# Nanobody substitutions at an acylphosphatase interface

The target is acylphosphatase from Methanothrix thermoacetophila.

Target sequence: MTICVRVRVSGRVQGVGYRYYTTTHAKALGVKGWIRNLPGGGVEAVLEGERKSVGELLGLMKSGPSGAMVSGMEIAEVECKGHDDFKIIY

Starting nanobody, numbered sequentially along the chain: EVQLVESGGGLVQPGRSLTLSCAASGFTIDSTLMGWYRQAPGKQRELVAAIVYDVANYADSVKGRFTISRDNAKNSIYLQMNSLRPEDTALYYCAKSRSNSIISEDPAEYDYWGQGTQVTVSS

In silico complex, binder last:
């Protein structure tokens, strides 16, 4: 089953390799979508893929890379757009 | 008309297992942040586990021993409690969040609560 979620992550997650970390794991899991830094700090991503793979990626995003500190994570269902890759966007 | 009904509590010996169930009605759980909280006598209500989609958050004290899960077809969540300890003794509540903030442990983020099911771990 394919699901599509938007996730907003708060904390020390910019400038610590968070987007690269997430992109690497997304590609390995076959999760499509995008990730970007937010102007006020934090990151936002859209994840599209199999429910198990999206859940695993969300778990990895909750942990983050070693330089990150995740203090908040809000997840919302969104409409699937048929993404065919996972990209860092700006 | 949101209702949450817990079941499965009881008296068990240390080291044993229990499974708690929470049947939800009045909304679908598939995109809703749901949680298990517990309250021991004289203590504040504390997060045990929360789940939204397939991502879970656990209190440090239960990691590796407890598992939260969801069955969308039965509109229910479960808490598998293994290796139970006397300090797990508490009234366990199922809760529905008004938000989908999986990291927050603040009970004020939850707007509906069940009546609770008692778990007592004693030799």
């Amino acid at each position: 089953m394919t699901i599509c979620v938007r996730v907003r992550v708060s904390g020390r997650v910019q400038g610590v390799g968070y987007r690269y970390y997430t992109t690497t794991h997304a590609k390995a899991l076959g999760v499509k979508g995008w990730i970007r830094n937010l102007p006020g700090g934090g990151v936002e991503a859209v994840l599209e893929g199999e429910r198990k793979s999206v859940g695993e990626l969300l778990g990895l995003m909750k942990s983050g890379p070693s330089g990150a500190m995740v203090s908040g994570m809000e997840i919302a269902e969104v409409e699937c757009k048929g993404h065919d890759d996972f990209k860092i966007i700006y | 008309e949101v209702q949450l009904v817990e079941s499965g509590g009881g008296l068990v010996q240390p080291g044993r297992s229990l499974t708690l169930s929470c049947a939800a009605s009045g909304f679908t759980i598939d995109s809703t942040l749901m949680g298990w909280y517990r309250q021991a006598p004289g203590k504040q209500r504390e997060l045990v586990a929360a789940i939204v989609y397939d991502v879970a958050n656990y209190a440090d004290s239960v990691k590796g021993r407890f598992t939260i899960s969801r069955d969308n077809a039965k509109n229910s969540i479960y808490l598998q409690m293994n290796s139970l300890r006397p300090e797990d003794t508490a009234l366990y509540y199922c809760a529905k969040s008004r938000s989908n903030s999986i990291i927050s442990e603040d009970p004020a983020e939850y707007d509906y609560w069940g009546q609770g099911t008692q778990v007592t771990v004693s030799s």

Every structure and effect described here comes from a computer prediction of the interface, not from measurement.

## Val52Leu

Val52, in the binder's CDR2 loop, only grazes target Ile75. With Val52Leu, the modelled interface improves. Leucine packs against Ile75, probably because its extra reach closes a gap between two hydrophobic side chains. This mutant becomes the current lead.

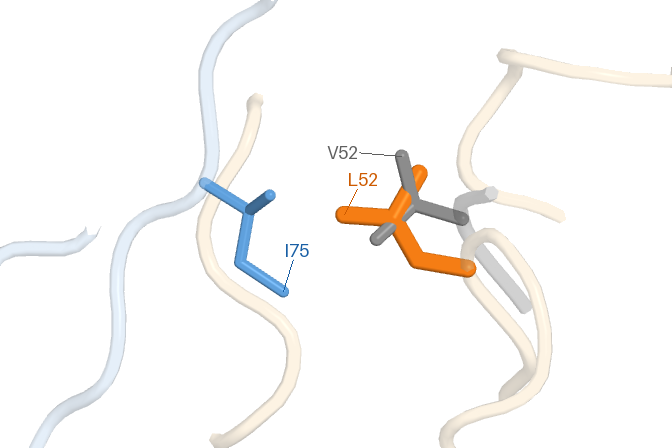
Val52Leu, with the old side chain in gray, the new one in orange and target Ile75 in blue. In every panel, a dashed line is a polar contact in that particular model; the discussion ignores those that don't recur across predictions.

## Ala56Leu

Ala56Leu enlarges a CDR2 residue that makes slight contact with target Lys62. The mutant ranks about level with the current lead and is not kept. Leu56 hydrogen bonds to Lys62 through its backbone, so the larger side chain seems to add little.

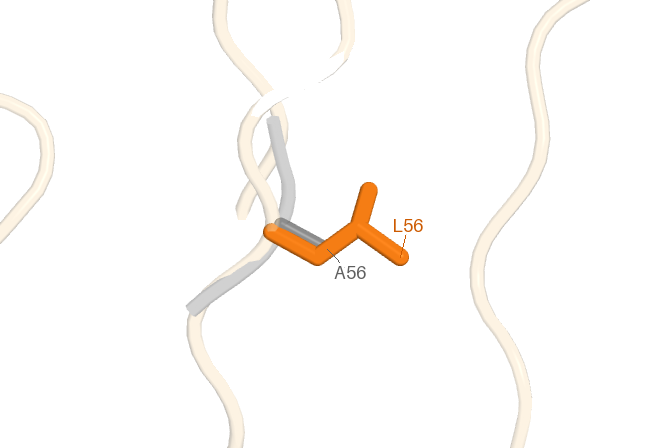
Ala56Leu, with no target residue near enough to be drawn.

## Ala56Leu and Ser97Gly

Here Ala56Leu, beside target Lys62, is paired with Ser97Gly in CDR3, where the serine has no consistent target contact. The pair ranks lower and is dropped. The binder cannot be placed reliably, so contacts offer no explanation. Since Ala56Leu alone is neutral, either the glycine or the combination is the likely cause.

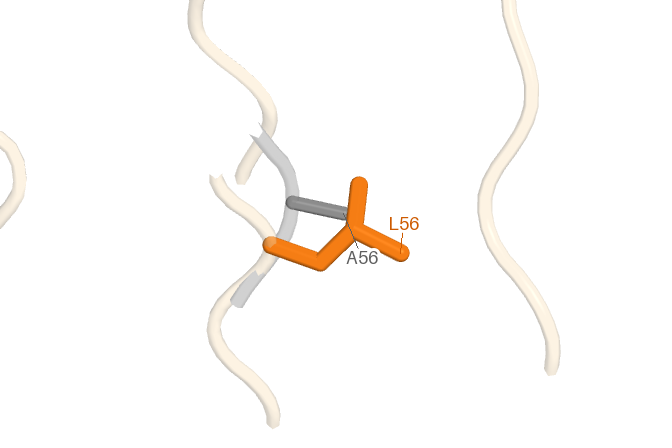
Ala56Leu in the double mutant, with no target residue close enough to show.

## Ser97Gly and Ile103Gly

Ser97Gly now comes with Ile103Gly, also in CDR3. Ser97 has no lasting contact with the target, whereas Ile103 rests against target Lys62, Val70, Gly72 and Met73. The result is a large predicted gain, and both substitutions enter the current lead.

Gly97 still has no regular partner, and Gly103 only brushes target Ser71 and Gly72. CDR2's contacts shift, however: binder Tyr53 trades target Ile3 for Leu58, binder Val55 gains target Met73, and binder Asn57 stops packing against target Lys62. Removing the bulky isoleucine may let the binder settle differently, though neither substitution can be credited alone.

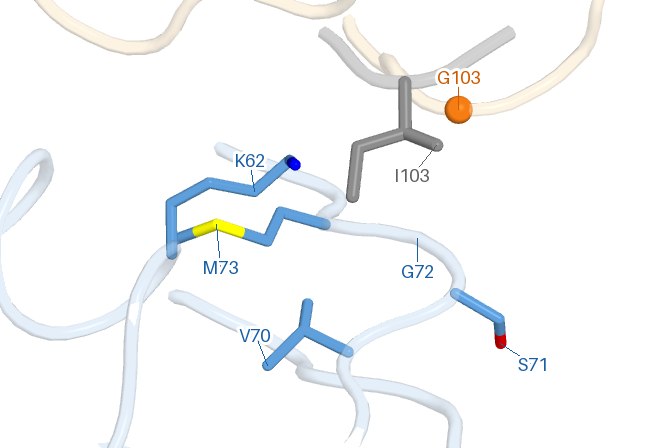
Ile103Gly beside target Lys62, Val70, Ser71, Gly72 and Met73.

## Val55Phe

Val55 in CDR2 sits against target Leu58 and Lys62 on a helix and Met73 on a strand. Val55Phe is predicted to impair binding severely, and the current lead stays. No dependable arrangement of the complex emerges. A phenyl ring is probably too big for the space between helix and strand.

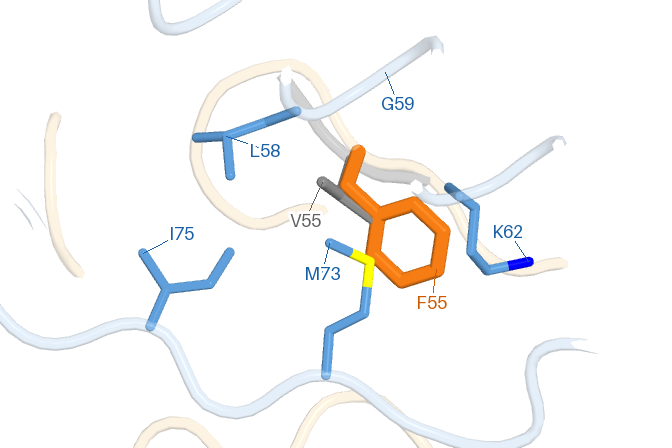
Val55Phe laid onto the earlier design's pose, with target Leu58, Gly59, Lys62, Met73 and Ile75.

## Tyr53Gly

Tyr53Gly removes a CDR2 ring that lies against target Val5, Leu58 and Ile75. The mutant ranks far lower, so tyrosine remains. The binder's position becomes uncertain, plausibly because glycine leaves this hydrophobic patch uncovered and also loosens the loop.

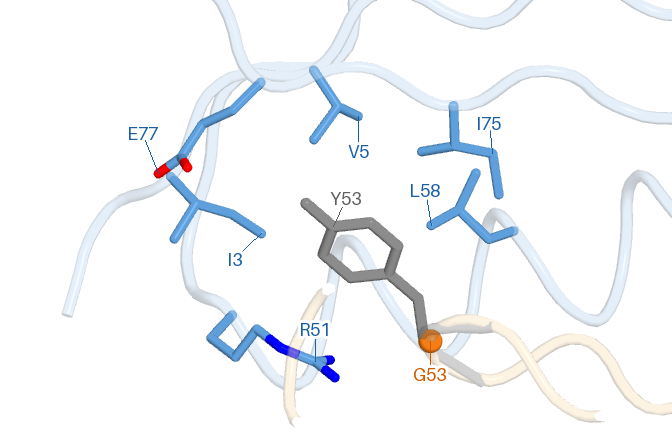
Tyr53Gly overlaid on the earlier design's pose, among target residues including Val5, Leu58 and Ile75.

## Asn100Pro

Asn100 in CDR3 shares a backbone-to-backbone hydrogen bond with target Ile75. Asn100Pro is predicted to improve binding and joins the current lead. Proline keeps the bond and adds packing against Ile75. Although it has no amide hydrogen to donate, its carbonyl can still accept a hydrogen bond, and its ring may hold the loop in a shape that suits the target strand.

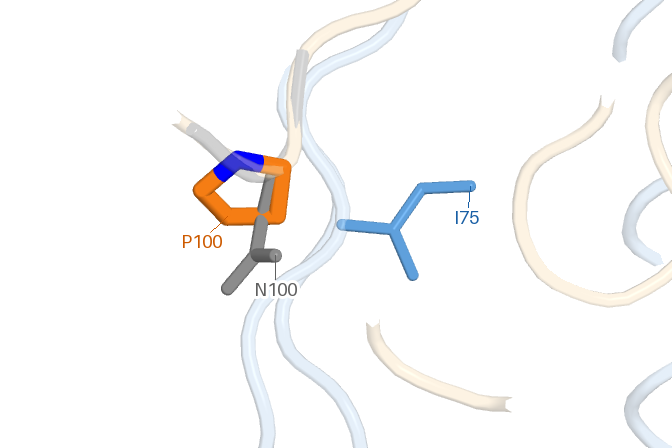
Asn100Pro next to target Ile75.

## Asn57Ile

Asn57Ile puts a branched hydrophobic side chain at a CDR2 position that only skims target Lys62. The modelled interface deteriorates sharply, and asparagine is retained. Isoleucine makes the same marginal contact, so the contacts do not explain the loss. An effect on loop shape is one possibility.

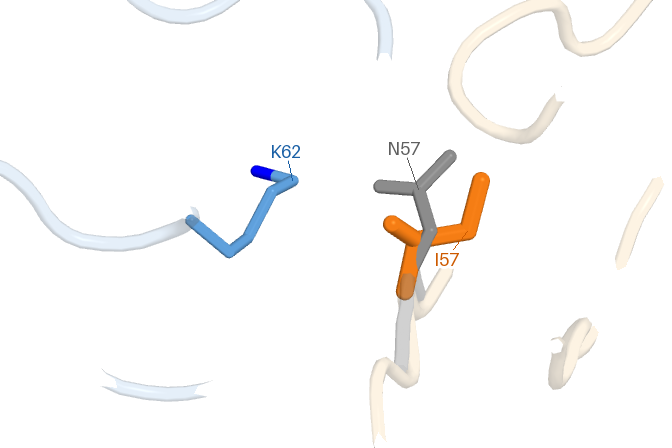
Asn57Ile near target Lys62.

## Val55Leu

Val55Leu adds a single carbon to the binder side chain that meets target Leu58, Lys62 and Met73. A large predicted loss follows, leaving the current lead unchanged.

Leucine keeps those partners, and binder Asn57 gains a hydrogen bond to target Lys62. Elsewhere, binder Tyr53 loses target Leu58, binder Asp54 loses its salt bridge to target Arg51, and binder Ile102 no longer packs against target Met73. The longer side chain seems to hold its place at its neighbours' expense.

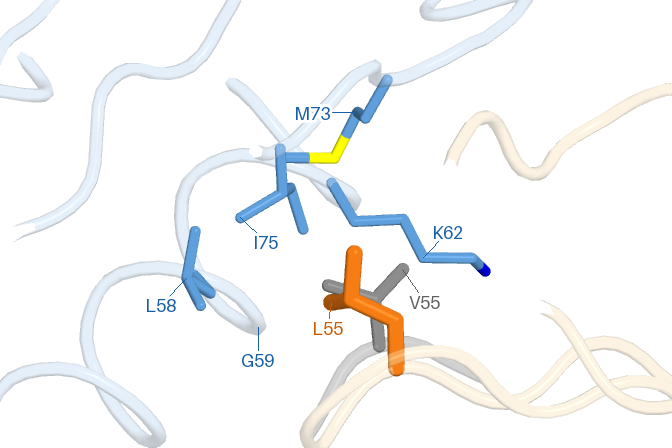
Val55Leu with target Leu58, Gly59, Lys62, Met73 and Ile75.

## Asp30Trp and Pro100Trp

Asp30 in CDR1 forms a salt bridge with target Arg51, while binder Pro100 has both a backbone hydrogen bond and packing with target Ile75. Together, Asp30Trp and Pro100Trp rank far lower and are discarded. The prediction settles on no clear binding mode. The lost charge pair, the lost proline rigidity or the added bulk could each be responsible.

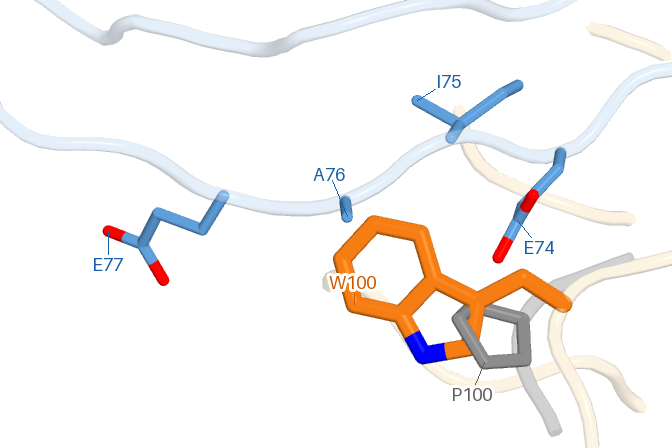
Pro100Trp laid onto the earlier design's pose, beside target Glu74, Ile75, Ala76 and Glu77.

## Val55Tyr and Ile102Leu

Val55Tyr changes the binder's contact with target Leu58, Lys62 and Met73. Ile102Leu alters a CDR3 residue that lies against target Met73 and pairs with its backbone. The combination is predicted to impair binding greatly, and neither is kept. The complex is too uncertain to read contacts from. Crowding at position 55 would fit the phenylalanine and leucine results, so Ile102Leu cannot be judged separately.

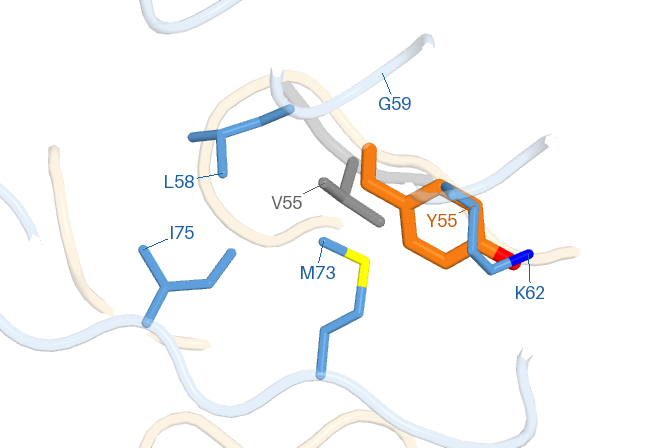
Val55Tyr superposed on the earlier design's pose, with target residues including Leu58, Lys62 and Met73.

## Gly103Glu

Binder Gly103 lightly touches target Ser71 and Gly72. Gly103Glu brings a large predicted loss, so glycine stays. The mutant has no trustworthy placement on the target. Glutamate may crowd the strand, bury a charge or restrict a backbone that needs glycine's freedom. A need for room would also fit the earlier gain when isoleucine is removed alongside Ser97Gly.

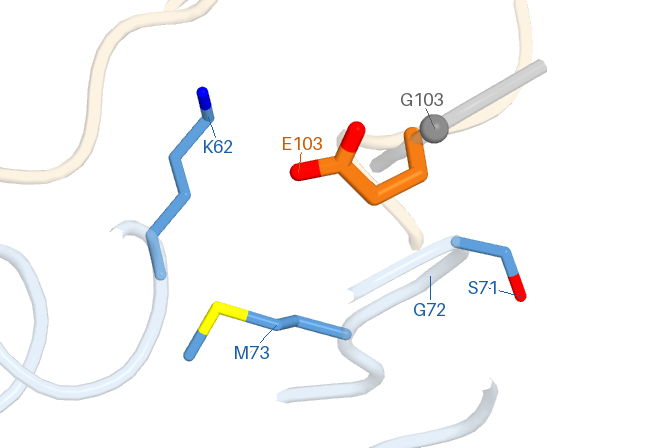
Gly103Glu laid onto the earlier design's pose, near target Lys62, Ser71, Gly72 and Met73.

## Leu52Val

Leu52Val restores the starting residue where binder Leu52 packs against target Ile75. The modelled interface deteriorates markedly, and leucine is retained. Valine again scarcely reaches Ile75, and the salt bridge between binder Asp54 and target Arg51 disappears. Leucine's reach appears to help seat the surrounding loop as well.

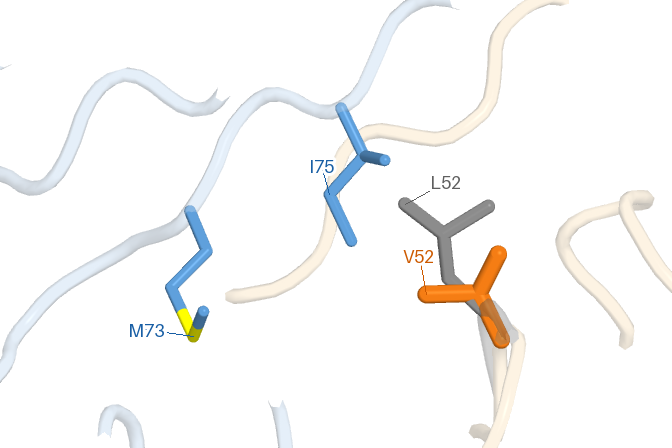
Leu52Val beside target Met73 and Ile75.

## Ser101Thr

Ser101 in CDR3 lies against target Glu74. Ser101Thr leaves the ranking essentially unchanged and is not adopted. Threonine keeps the Glu74 contact, while binder Pro100 loses its packing with target Ile75. The extra methyl group seems tolerated without offering a net benefit.

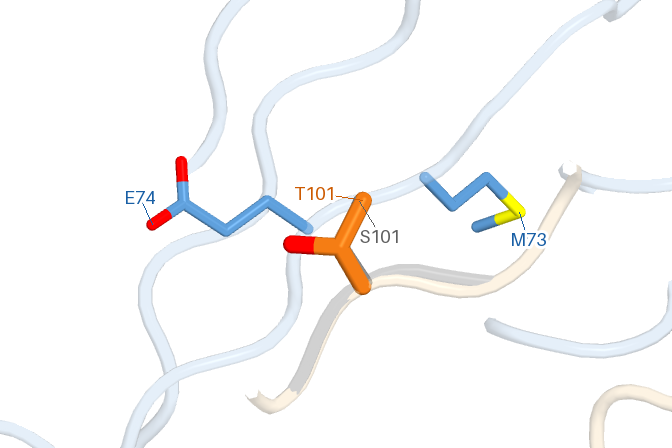
Ser101Thr with target Met73 and Glu74.

## Tyr53Trp

Tyr53Trp enlarges the binder ring that covers target Val5, Leu58 and Ile75. This mutant ranks lower, so the current lead stands. Tryptophan keeps those contacts and also reaches target Ile3 and Arg51, but binder Asp30 loses its salt bridge to that arginine. The wider ring may disturb the charge pair, at a cost that the added packing does not repay.

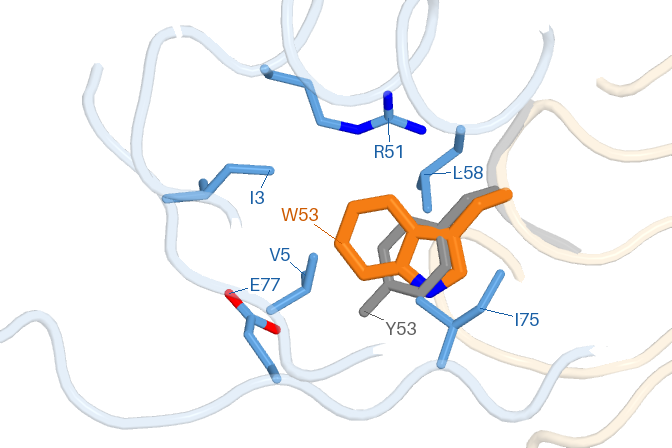
Tyr53Trp among target Ile3, Val5, Arg51, Leu58, Ile75 and Glu77.

## Ser101Tyr and Ile102Pro

Binder Ser101 contacts target Glu74, and binder Ile102 holds target Met73 through packing and a backbone hydrogen bond. With Ser101Tyr and Ile102Pro, the predicted loss is large, and both are set aside. No reliable complex is obtained. Proline at 102 removes an amide hydrogen that the backbone pairing may need, although the bulky tyrosine could also contribute.

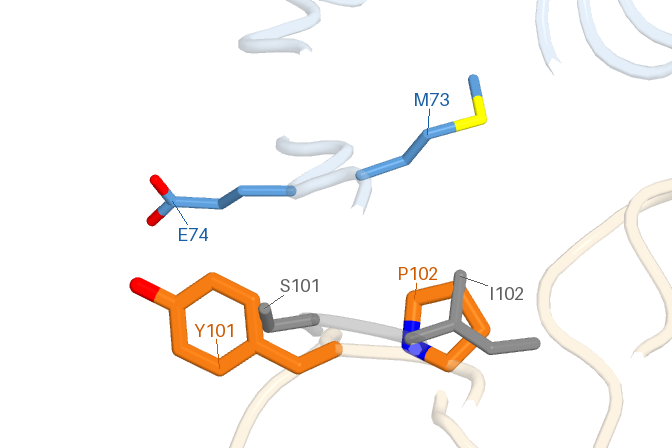
Ser101Tyr and Ile102Pro overlaid on the earlier design's pose, with target Met73 and Glu74.

## Asp54Ser and Pro100Ser

Asp54 in CDR2 forms a salt bridge with target Arg51 and rests on target Gly55, while binder Pro100 engages target Ile75. The mutant carrying Asp54Ser and Pro100Ser ranks far lower and is not kept.

Ser54 stays against Gly55 and hydrogen bonds to its backbone, but cannot replace the charge pair. Ser100 keeps the backbone bond to Ile75 without the packing. Target Arg51 also loses its salt bridge with binder Asp30 and is no longer near the like-charged binder Arg70. Any relief from that repulsion is apparently outweighed, though the two substitutions' effects cannot be separated.

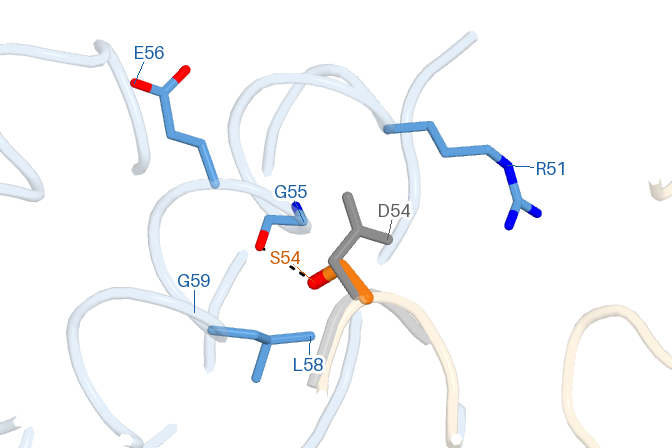
Asp54Ser near target Arg51, Gly55, Glu56, Leu58 and Gly59.

## Val52Leu, Ser97Gly, Asn100Pro and Ile103Gly together

The best design of the series carries these four substitutions. It ranks far higher than the start, and its interface is predicted with confidence.

Final sequence: EVQLVESGGGLVQPGRSLTLSCAASGFTIDSTLMGWYRQAPGKQRELVAAILYDVANYADSVKGRFTISRDNAKNSIYLQMNSLRPEDTALYYCAKGRSPSIGSEDPAEYDYWGQGTQVTVSS

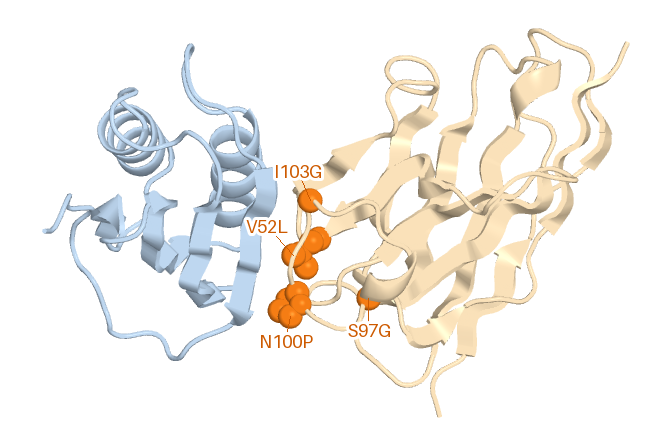
The whole final complex, with the target in pale blue, the binder in pale orange and side chains that differ from the start as orange spheres.

## What this target wants from a binder

The predictions favor closely fitted hydrophobic side chains in CDR2. Leucine at 52 reaches target Ile75, tyrosine at 53 covers target Val5, Leu58 and Ile75, and a compact valine at 55 fits among target Leu58, Lys62 and Met73. Beside this patch, binder Asp30 and Asp54 pair with target Arg51, and several lower-ranked mutants lose one or both bridges.

In CDR3, they favor backbone pairing with the target strand, from binder Pro100 to target Ile75 and from binder Ile102 to target Met73, each supported by nonpolar packing. Serine or threonine suits binder position 101, and glycine is preferred at 103, though its gain is seen only together with Gly97.

The predictions argue against enlarging binder Val55, shortening Leu52, removing or widening the Tyr53 ring, or placing glutamate at 103. They also disfavor isoleucine in place of binder Asn57, even though that position has little contact with the target.